Client: The target is a PIN domain-containing protein from the DPANN group.

Target sequence: MSEGRYFYDTNAICEILKGNPAYKERSKAGGSTTLFNLAELNYSLKRQGKERADEQTTDYASCLVDVTVADVLEAMSLRVMRRAFSVPDAIGYVVAKRLGLKFLTGDKEFQGMDNVEFVK

Starting minibinder: NEALEKGKKAAEGMNEEELMKVIQGLLVFLFILERAEPEEEEEEEFEETEDIAIRLLMFVARLYLEKESQ

Structure prediction before any mutation:
């Protein structure tokens, strides 16, 4: 079930794990993410050689929210219009809007979009 | 695009369960494709393939939702 204020994209989770002070309070506020983001996170952590990649990824399992087929349809419609968005980001943005969560990202492609909290 | 239209035609004959498997497969395919590192001469083909997959996914998802509501 969704808890907290934010939807965490993969980059946001990476920055939280790095201990970036800009994300400290946003991490405490709580949030949700999807399996697509966790798959991306785990792959990224393993490519970086992180010994605790699996543990760090599964720590976020309690934040998982479901993705519906309607979410996928809306996300792909968005992806067609915004080629710079990855599939996980398009899905996450749509899910965040549906659940009333702020989409937390450091990706400039989202800067200025509705329901987005951009962190440099 | 001939490949996209063939895919759409095939999907129209599918039941709800078959459509869901196609949706899941296309999502996995797109996830993998986004992590591919094509050579410079392959980039246009990868972009075209991704576009076809996205458009097919949208069609199949819409069809699934129509059948689910019945």
């Amino acid at each position: 079930m969704s808890e907290g204020r934010y939807f965490y994209d993969t980059n946001a989770i990476c920055e939280i794990l790095k201990g970036n002070p800009a994300y400290k309070e946003r991490s405490k506020a709580g949030g949700s993410t999807t399996l697509f983001n966790l798959a991306e996170l785990n792959y990224s952590l393993k490519r970086q050689g992180k010994e605790r990649a699996d543990e760090q990824t599964t720590d976020y399992a309690s934040c998982l929210v479901d993705v519906t087929v309607a979410d996928v349809l809306e996300a792909m419609s968005l992806r067609v219009m915004r080629r710079a968005f990855s599939v996980p980001d398009a899905i996450g943005y749509v899910v965040a809007k549906r659940l009333g969560l702020k989409f937390l990202t450091g990706d400039k492609e989202f800067q200025g979009m509705d329901n987005v909290e951009f962190v440099k | 695009n001939e490949a996209l239209e063939k895919g759409k035609k095939a999907a129209e004959g599918m039941n709800e369960e078959e459509l869901m498997k196609v949706i899941q497969g296309l999502l996995v395919f797109l996830f993998i494709l986004e992590r591919a590192e094509p050579e410079e001469e392959e980039e246009e083909e990868f972009e075209e393939t991704e576009d076809i997959a996205i458009r097919l996914l949208m069609f199949v998802a819409r069809l699934y939702l129509e059948k689910e509501s019945q």

Consultant: Every structure and binding change discussed here is a computational prediction, not an experimental observation.

Client: What does R35N+E50R+M58L+L65V do to the binder?

Consultant: Computed binding goes down sharply. In the starting design, R35 and E50 form salt bridges with the target's E40 and R79, M58 lies against its L73, M76 and S77, and L65 covers its V69 and A70. The variant has no reliable docked structure. Placing arginine opposite R79 may cause repulsion, but any of these substitutions could be responsible.

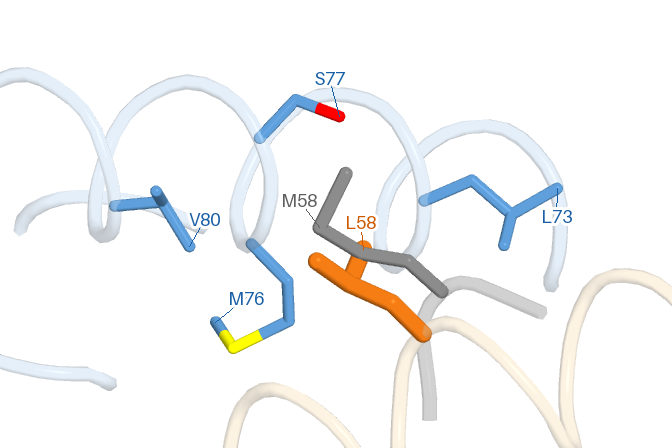
M58L beside target L73, M76, S77 and V80, with the old side chain gray, the new one orange and target residues blue. Dashes in these pictures mark polar contacts in a single prediction; the description keeps to bonds found in a majority of the models.

Client: What about E17K+K21S+L57A+A61S?

Consultant: Computed binding again drops a long way, and the binder's placement becomes uncertain. Its E17 and K21 make no lasting contact, whereas L57 rests on target V72 and M76, and A61 on target L73. Shrinking one and making the other polar plausibly weakens this hydrophobic contact, though their effects cannot be separated.

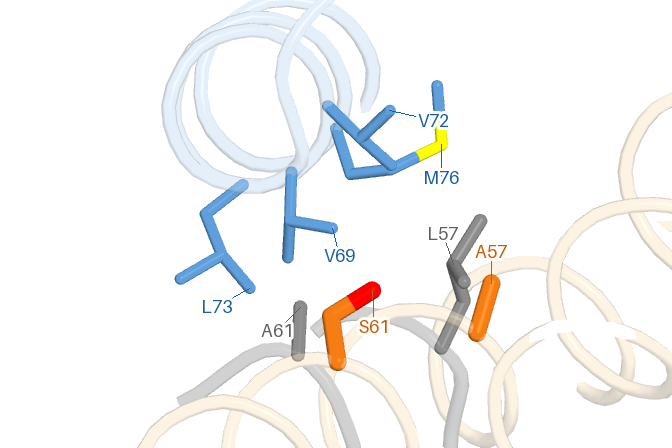
A61S and L57A with target V69, V72, L73 and M76.

Client: And Y64M by itself?

Consultant: Computed binding goes far down. Y64, on the binder's third helix, leans against target V69, and with methionine no dependable pose emerges. A flexible chain may be a poor replacement for the flat, rigid ring.

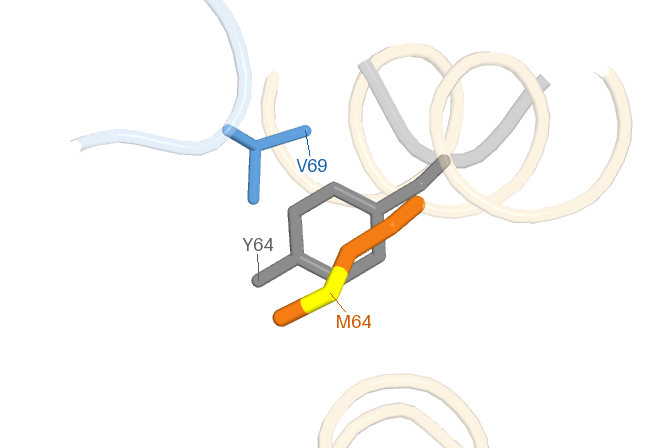
Y64M next to target V69.

Client: How does L27I+R35F+E47M+L65M fare?

Consultant: There is a large fall in computed binding. I27 keeps leucine's contacts with target F36 and V72, M47 sits more closely against target R83, and M65 adds target L73. F35 still touches target E40 and Y43 but cannot form the salt bridge. Elsewhere, binder M20 leaves V69 and binder F31 trades E40 for F36. Leaving E40 without a polar partner may outweigh the added contacts, although no single cause is established.

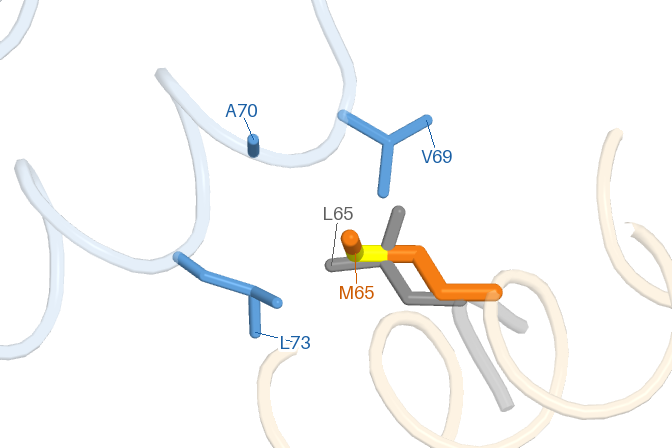
L65M with target V69, A70 and L73.

Client: What happens with E50Y?

Consultant: It sends computed binding steeply down. The glutamate pairs with target R79, while the tyrosine variant cannot be placed with confidence. The cause could be the lost charge, the bulky ring, or both.

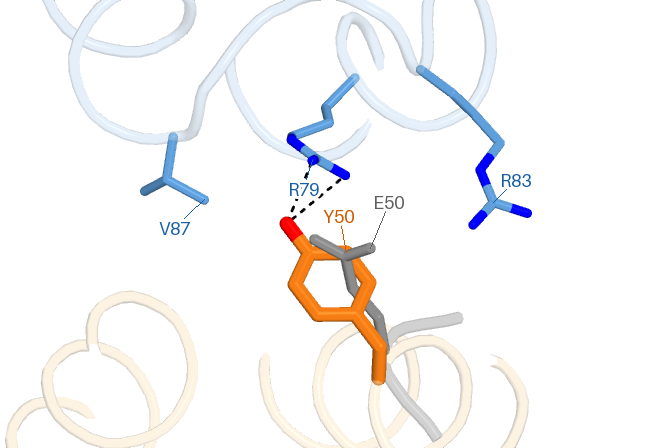
E50Y among target R79, R83 and V87.

Client: And M58S?

Consultant: Computed binding goes down heavily, with no trustworthy pose. Methionine spans target L73, M76 and S77. Serine is short and polar, so it probably leaves that mostly hydrophobic surface uncovered.

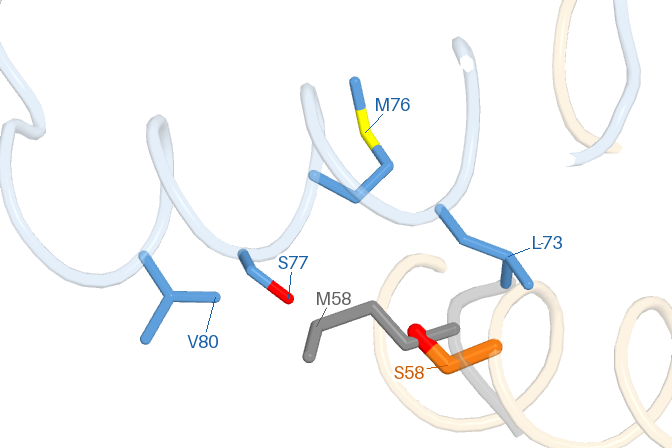
M58S facing target L73, M76, S77 and V80.

Client: What does L30Y give?

Consultant: A large decrease in computed binding. L30, on the binder's second helix, only grazes target M76 and V87, yet tyrosine there leaves the docking unresolved. A light contact need not mean spare room, and the ring may crowd the interface.

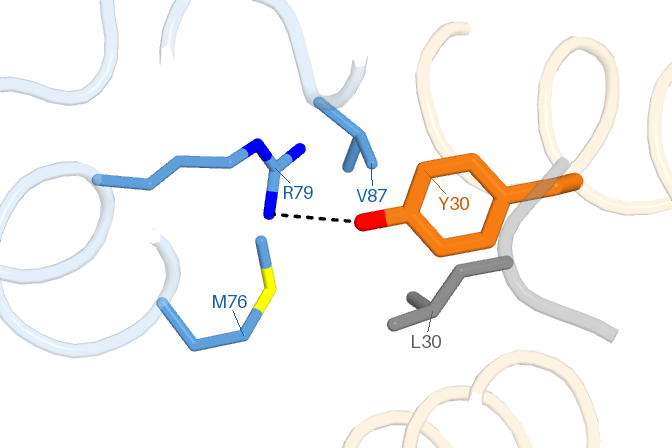
L30Y near target M76, R79 and V87.

Client: How about F31W+R35K+I54Q+Y64F?

Consultant: Computed binding ends up far below the parent's. W31 adds target F36 to its neighbors, and F64 stays on target V69. K35 keeps the salt bridge to target E40 but loses Y43. Q54 still touches target M76, reaches V80, and hydrogen-bonds to R79 where isoleucine simply lay against it. Meanwhile, binder L27 loses F36, and binder E34 no longer nestles against target V87. The new contacts may come at the expense of the overall fit, but no one substitution can be blamed.

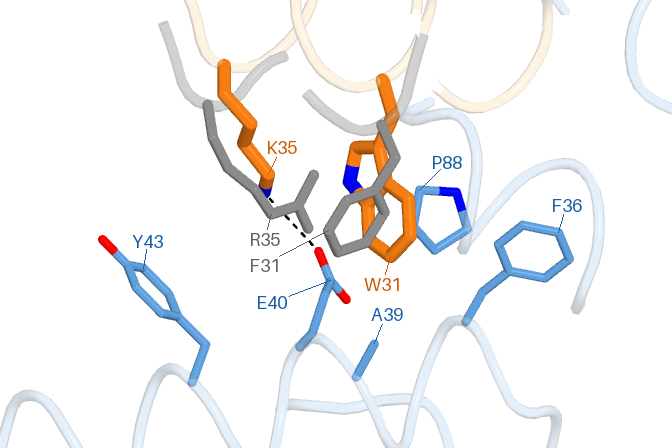
F31W and R35K with target F36, A39, E40, Y43 and P88.

Client: What is the result of E47P?

Consultant: Computed binding goes down by a wide margin. Either residue just brushes target R83, but with proline, binder M20 loses target V69 and binder I54 loses target R79. Proline lacks the backbone NH that helices use for hydrogen bonding, so it may distort the third helix and shift distant contacts.

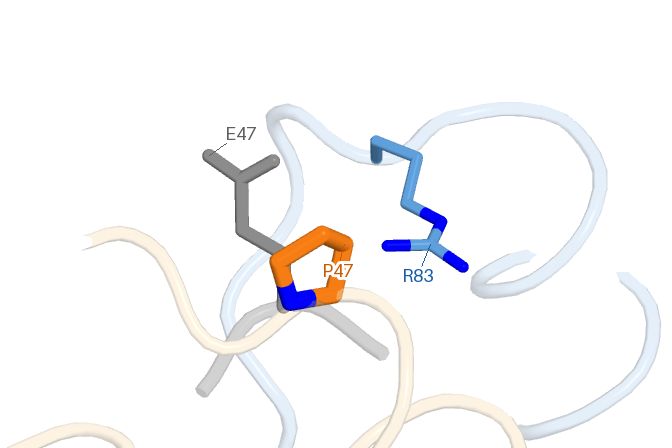
E47P beside target R83.

Client: And L57E?

Consultant: This brings computed binding sharply down and leaves no credible pose. Leucine sits against target V72 and M76, and burying a carboxylate between such nonpolar side chains is likely to be costly.

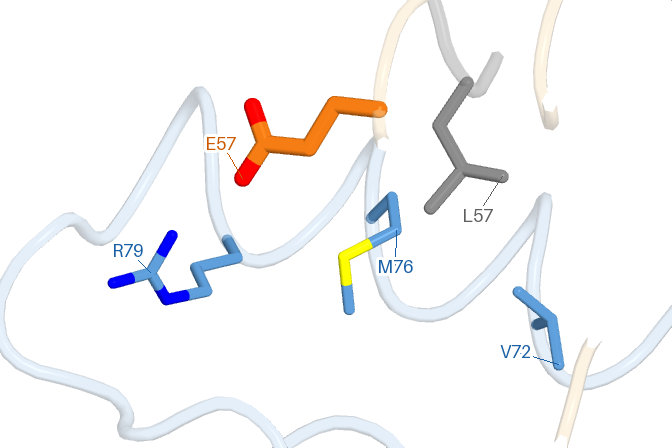
L57E with target V72, M76 and R79.

Client: What does R55E do?

Consultant: Computed binding goes up, and this variant becomes the parent. Neither side chain holds a steady contact with the target, although binder M58 now reaches target V80. The charge reversal might suit the target's R79 and R83 at a distance, or settle the binder's helix, but the contacts do not establish why it helps.

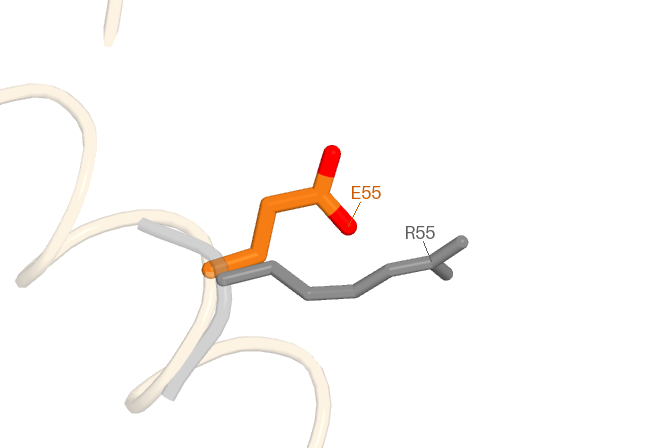
R55E, with no target residue close enough to be drawn.

Client: With E55 in place, what about I52D?

Consultant: Computed binding stays about the same, so the parent keeps I52. Neither isoleucine nor aspartate engages the target from this spot on the third helix. Extra negative charge is evidently not enough on its own.

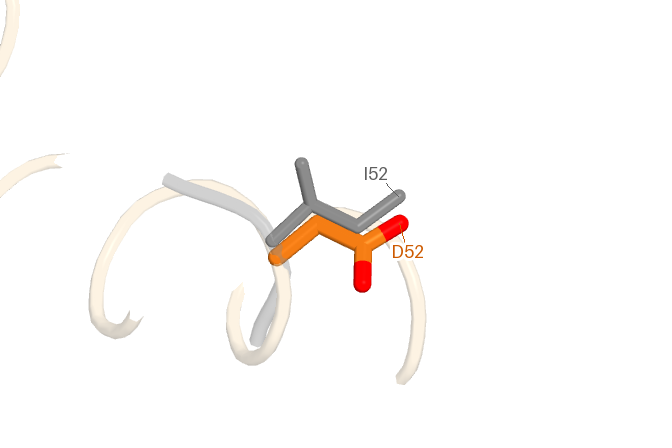
I52D, with no target residue nearby to show.

Client: How does Y64W compare?

Consultant: Computed binding goes down. Tryptophan still meets target V69, but the binder's M20, M58 and L65 lose the target's V69, V80 and A70, respectively. The larger ring may nudge its neighbors away. Together with the methionine result, this suggests that tyrosine's size and shape both matter.

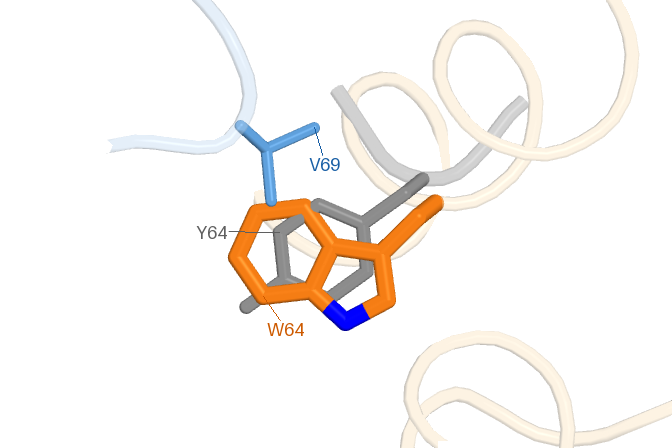
Y64W against target V69.

Client: What comes of F29R+R35H+E50I+F59H?

Consultant: Computed binding goes up, making this the new parent. H35 replaces the salt bridge to target E40 with a hydrogen bond and still lies against E40 and Y43. I50 gives up the salt bridge to target R79 and only skims it. Positions 29 and 59 of the binder have no stable target contact before or after.

The contacts do not explain the gain, and no individual substitution can take the credit. Still, neither original salt bridge is indispensable in this combination, which hints that bulk contributes to the trouble with E50Y.

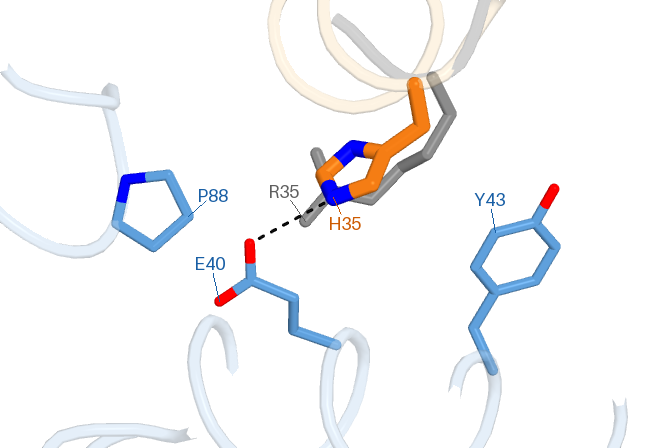
R35H with target E40, Y43 and P88.

Client: On that parent, what does D51W do?

Consultant: It takes computed binding down. D51 forms a salt bridge with target R83, whereas tryptophan finds no lasting partner. The likely cost is a charge pair lost with nothing to replace it.

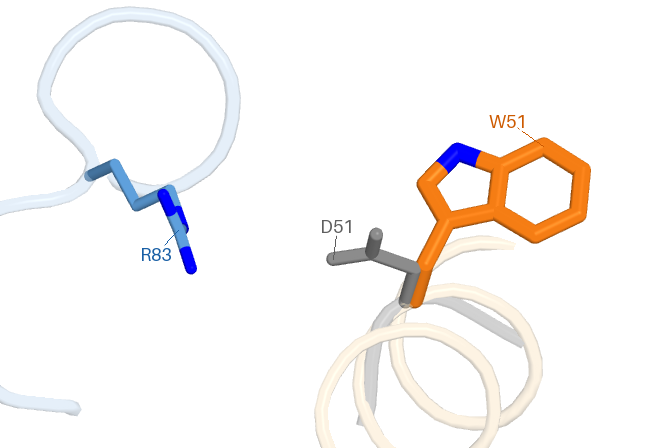
D51W near target R83.

Client: And E34M+D51V+A61V+L65I?

Consultant: Computed binding goes down a great deal, and the pose is no longer reliable. In the parent, E34 pairs with target R79, lies along S86 and V87, and hydrogen-bonds to the V87 backbone, while D51 pairs with target R83. Methionine and valine cannot make those polar links. Branching near the backbone at 61 and 65 may also disturb the fit against target L73, V69 and A70. Each one's share of the loss is unknown.

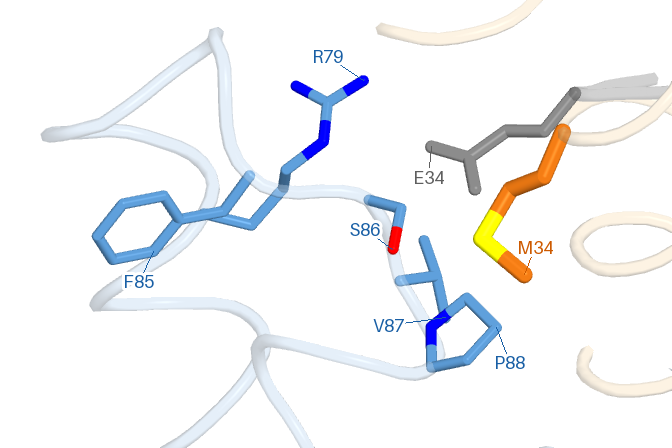
E34M, laid onto the earlier design's pose, with target R79, F85, S86, V87 and P88.

Client: What about K6E?

Consultant: Computed binding is essentially unchanged, and K6 stays. This position on the binder's first helix makes no steady target contact with either charge, which probably explains the indifference.

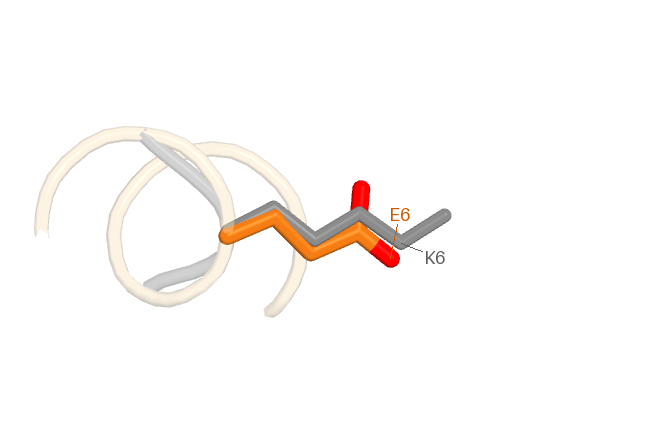
K6E, with no target residue within drawing range.

Client: And I32V?

Consultant: Computed binding holds roughly level, so the parent remains. Neither residue engages the target from this site on the second helix, and losing a methylene group there seems to matter little.

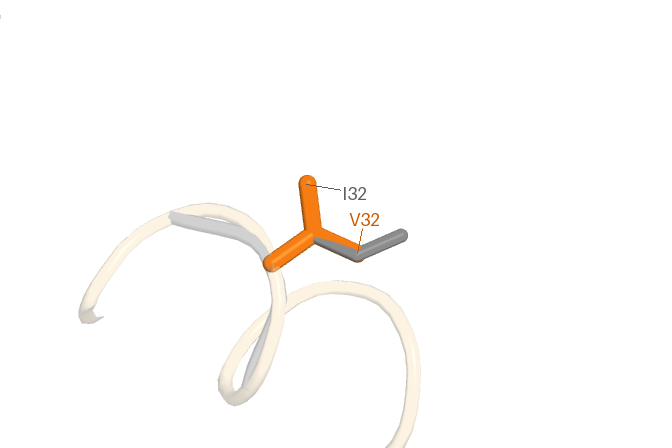
I32V, with no target residue near enough to appear.

Client: Which design is best overall?

Consultant: The one carrying F29R+R35H+E50I+R55E+F59H. Its computed binding is far above the starting design's, and its interface is predicted with confidence.

Final sequence: NEALEKGKKAAEGMNEEELMKVIQGLLVRLFILEHAEPEEEEEEEFEETIDIAIELLMHVARLYLEKESQ

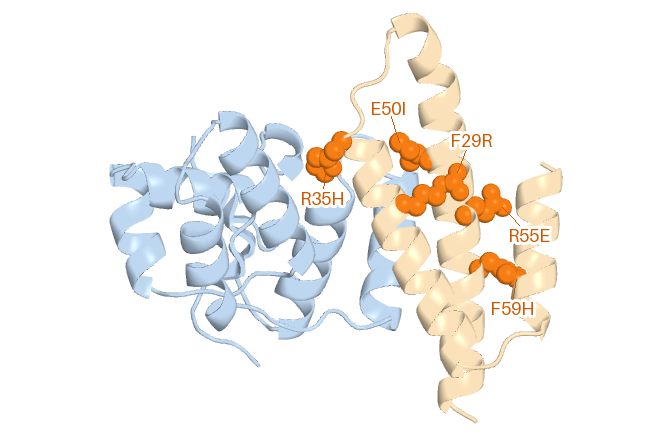
The whole final complex, with the target pale blue, the binder pale orange and side chains that differ from the start as orange spheres.

Client: So what does this target want from a binder?

Consultant: The predictions favor a close hydrophobic fit along the target's V69, A70, V72, L73, M76 and V80. The binder supplies it through M20, I23 and L27 on its second helix and I54, L57, M58, A61, R62, Y64 and L65 on its third. Single substitutions argue most clearly for long nonpolar side chains at 57 and 58 and for tyrosine at 64. Binder F31 extends the contact to target A39 and E40.

Around that surface, the predictions favor acidic partners for the target's arginines. In the final model, binder E34 pairs with R79 and also hydrogen-bonds to the V87 backbone, E37 pairs with R47, and E47 and D51 pair with R83. At binder position 35, histidine offers a hydrogen bond to target E40 while touching Y43, though it appears only as part of a combination. Glutamate is preferred over arginine at 55 despite making no direct contact.

The changes to avoid, according to the predictions, are a charge at 57, a small polar residue at 58, proline at 47, methionine or tryptophan at 64, and bulky aromatic rings at 30, 50 or 51. Added contacts do not guarantee better computed binding when existing ones slip away.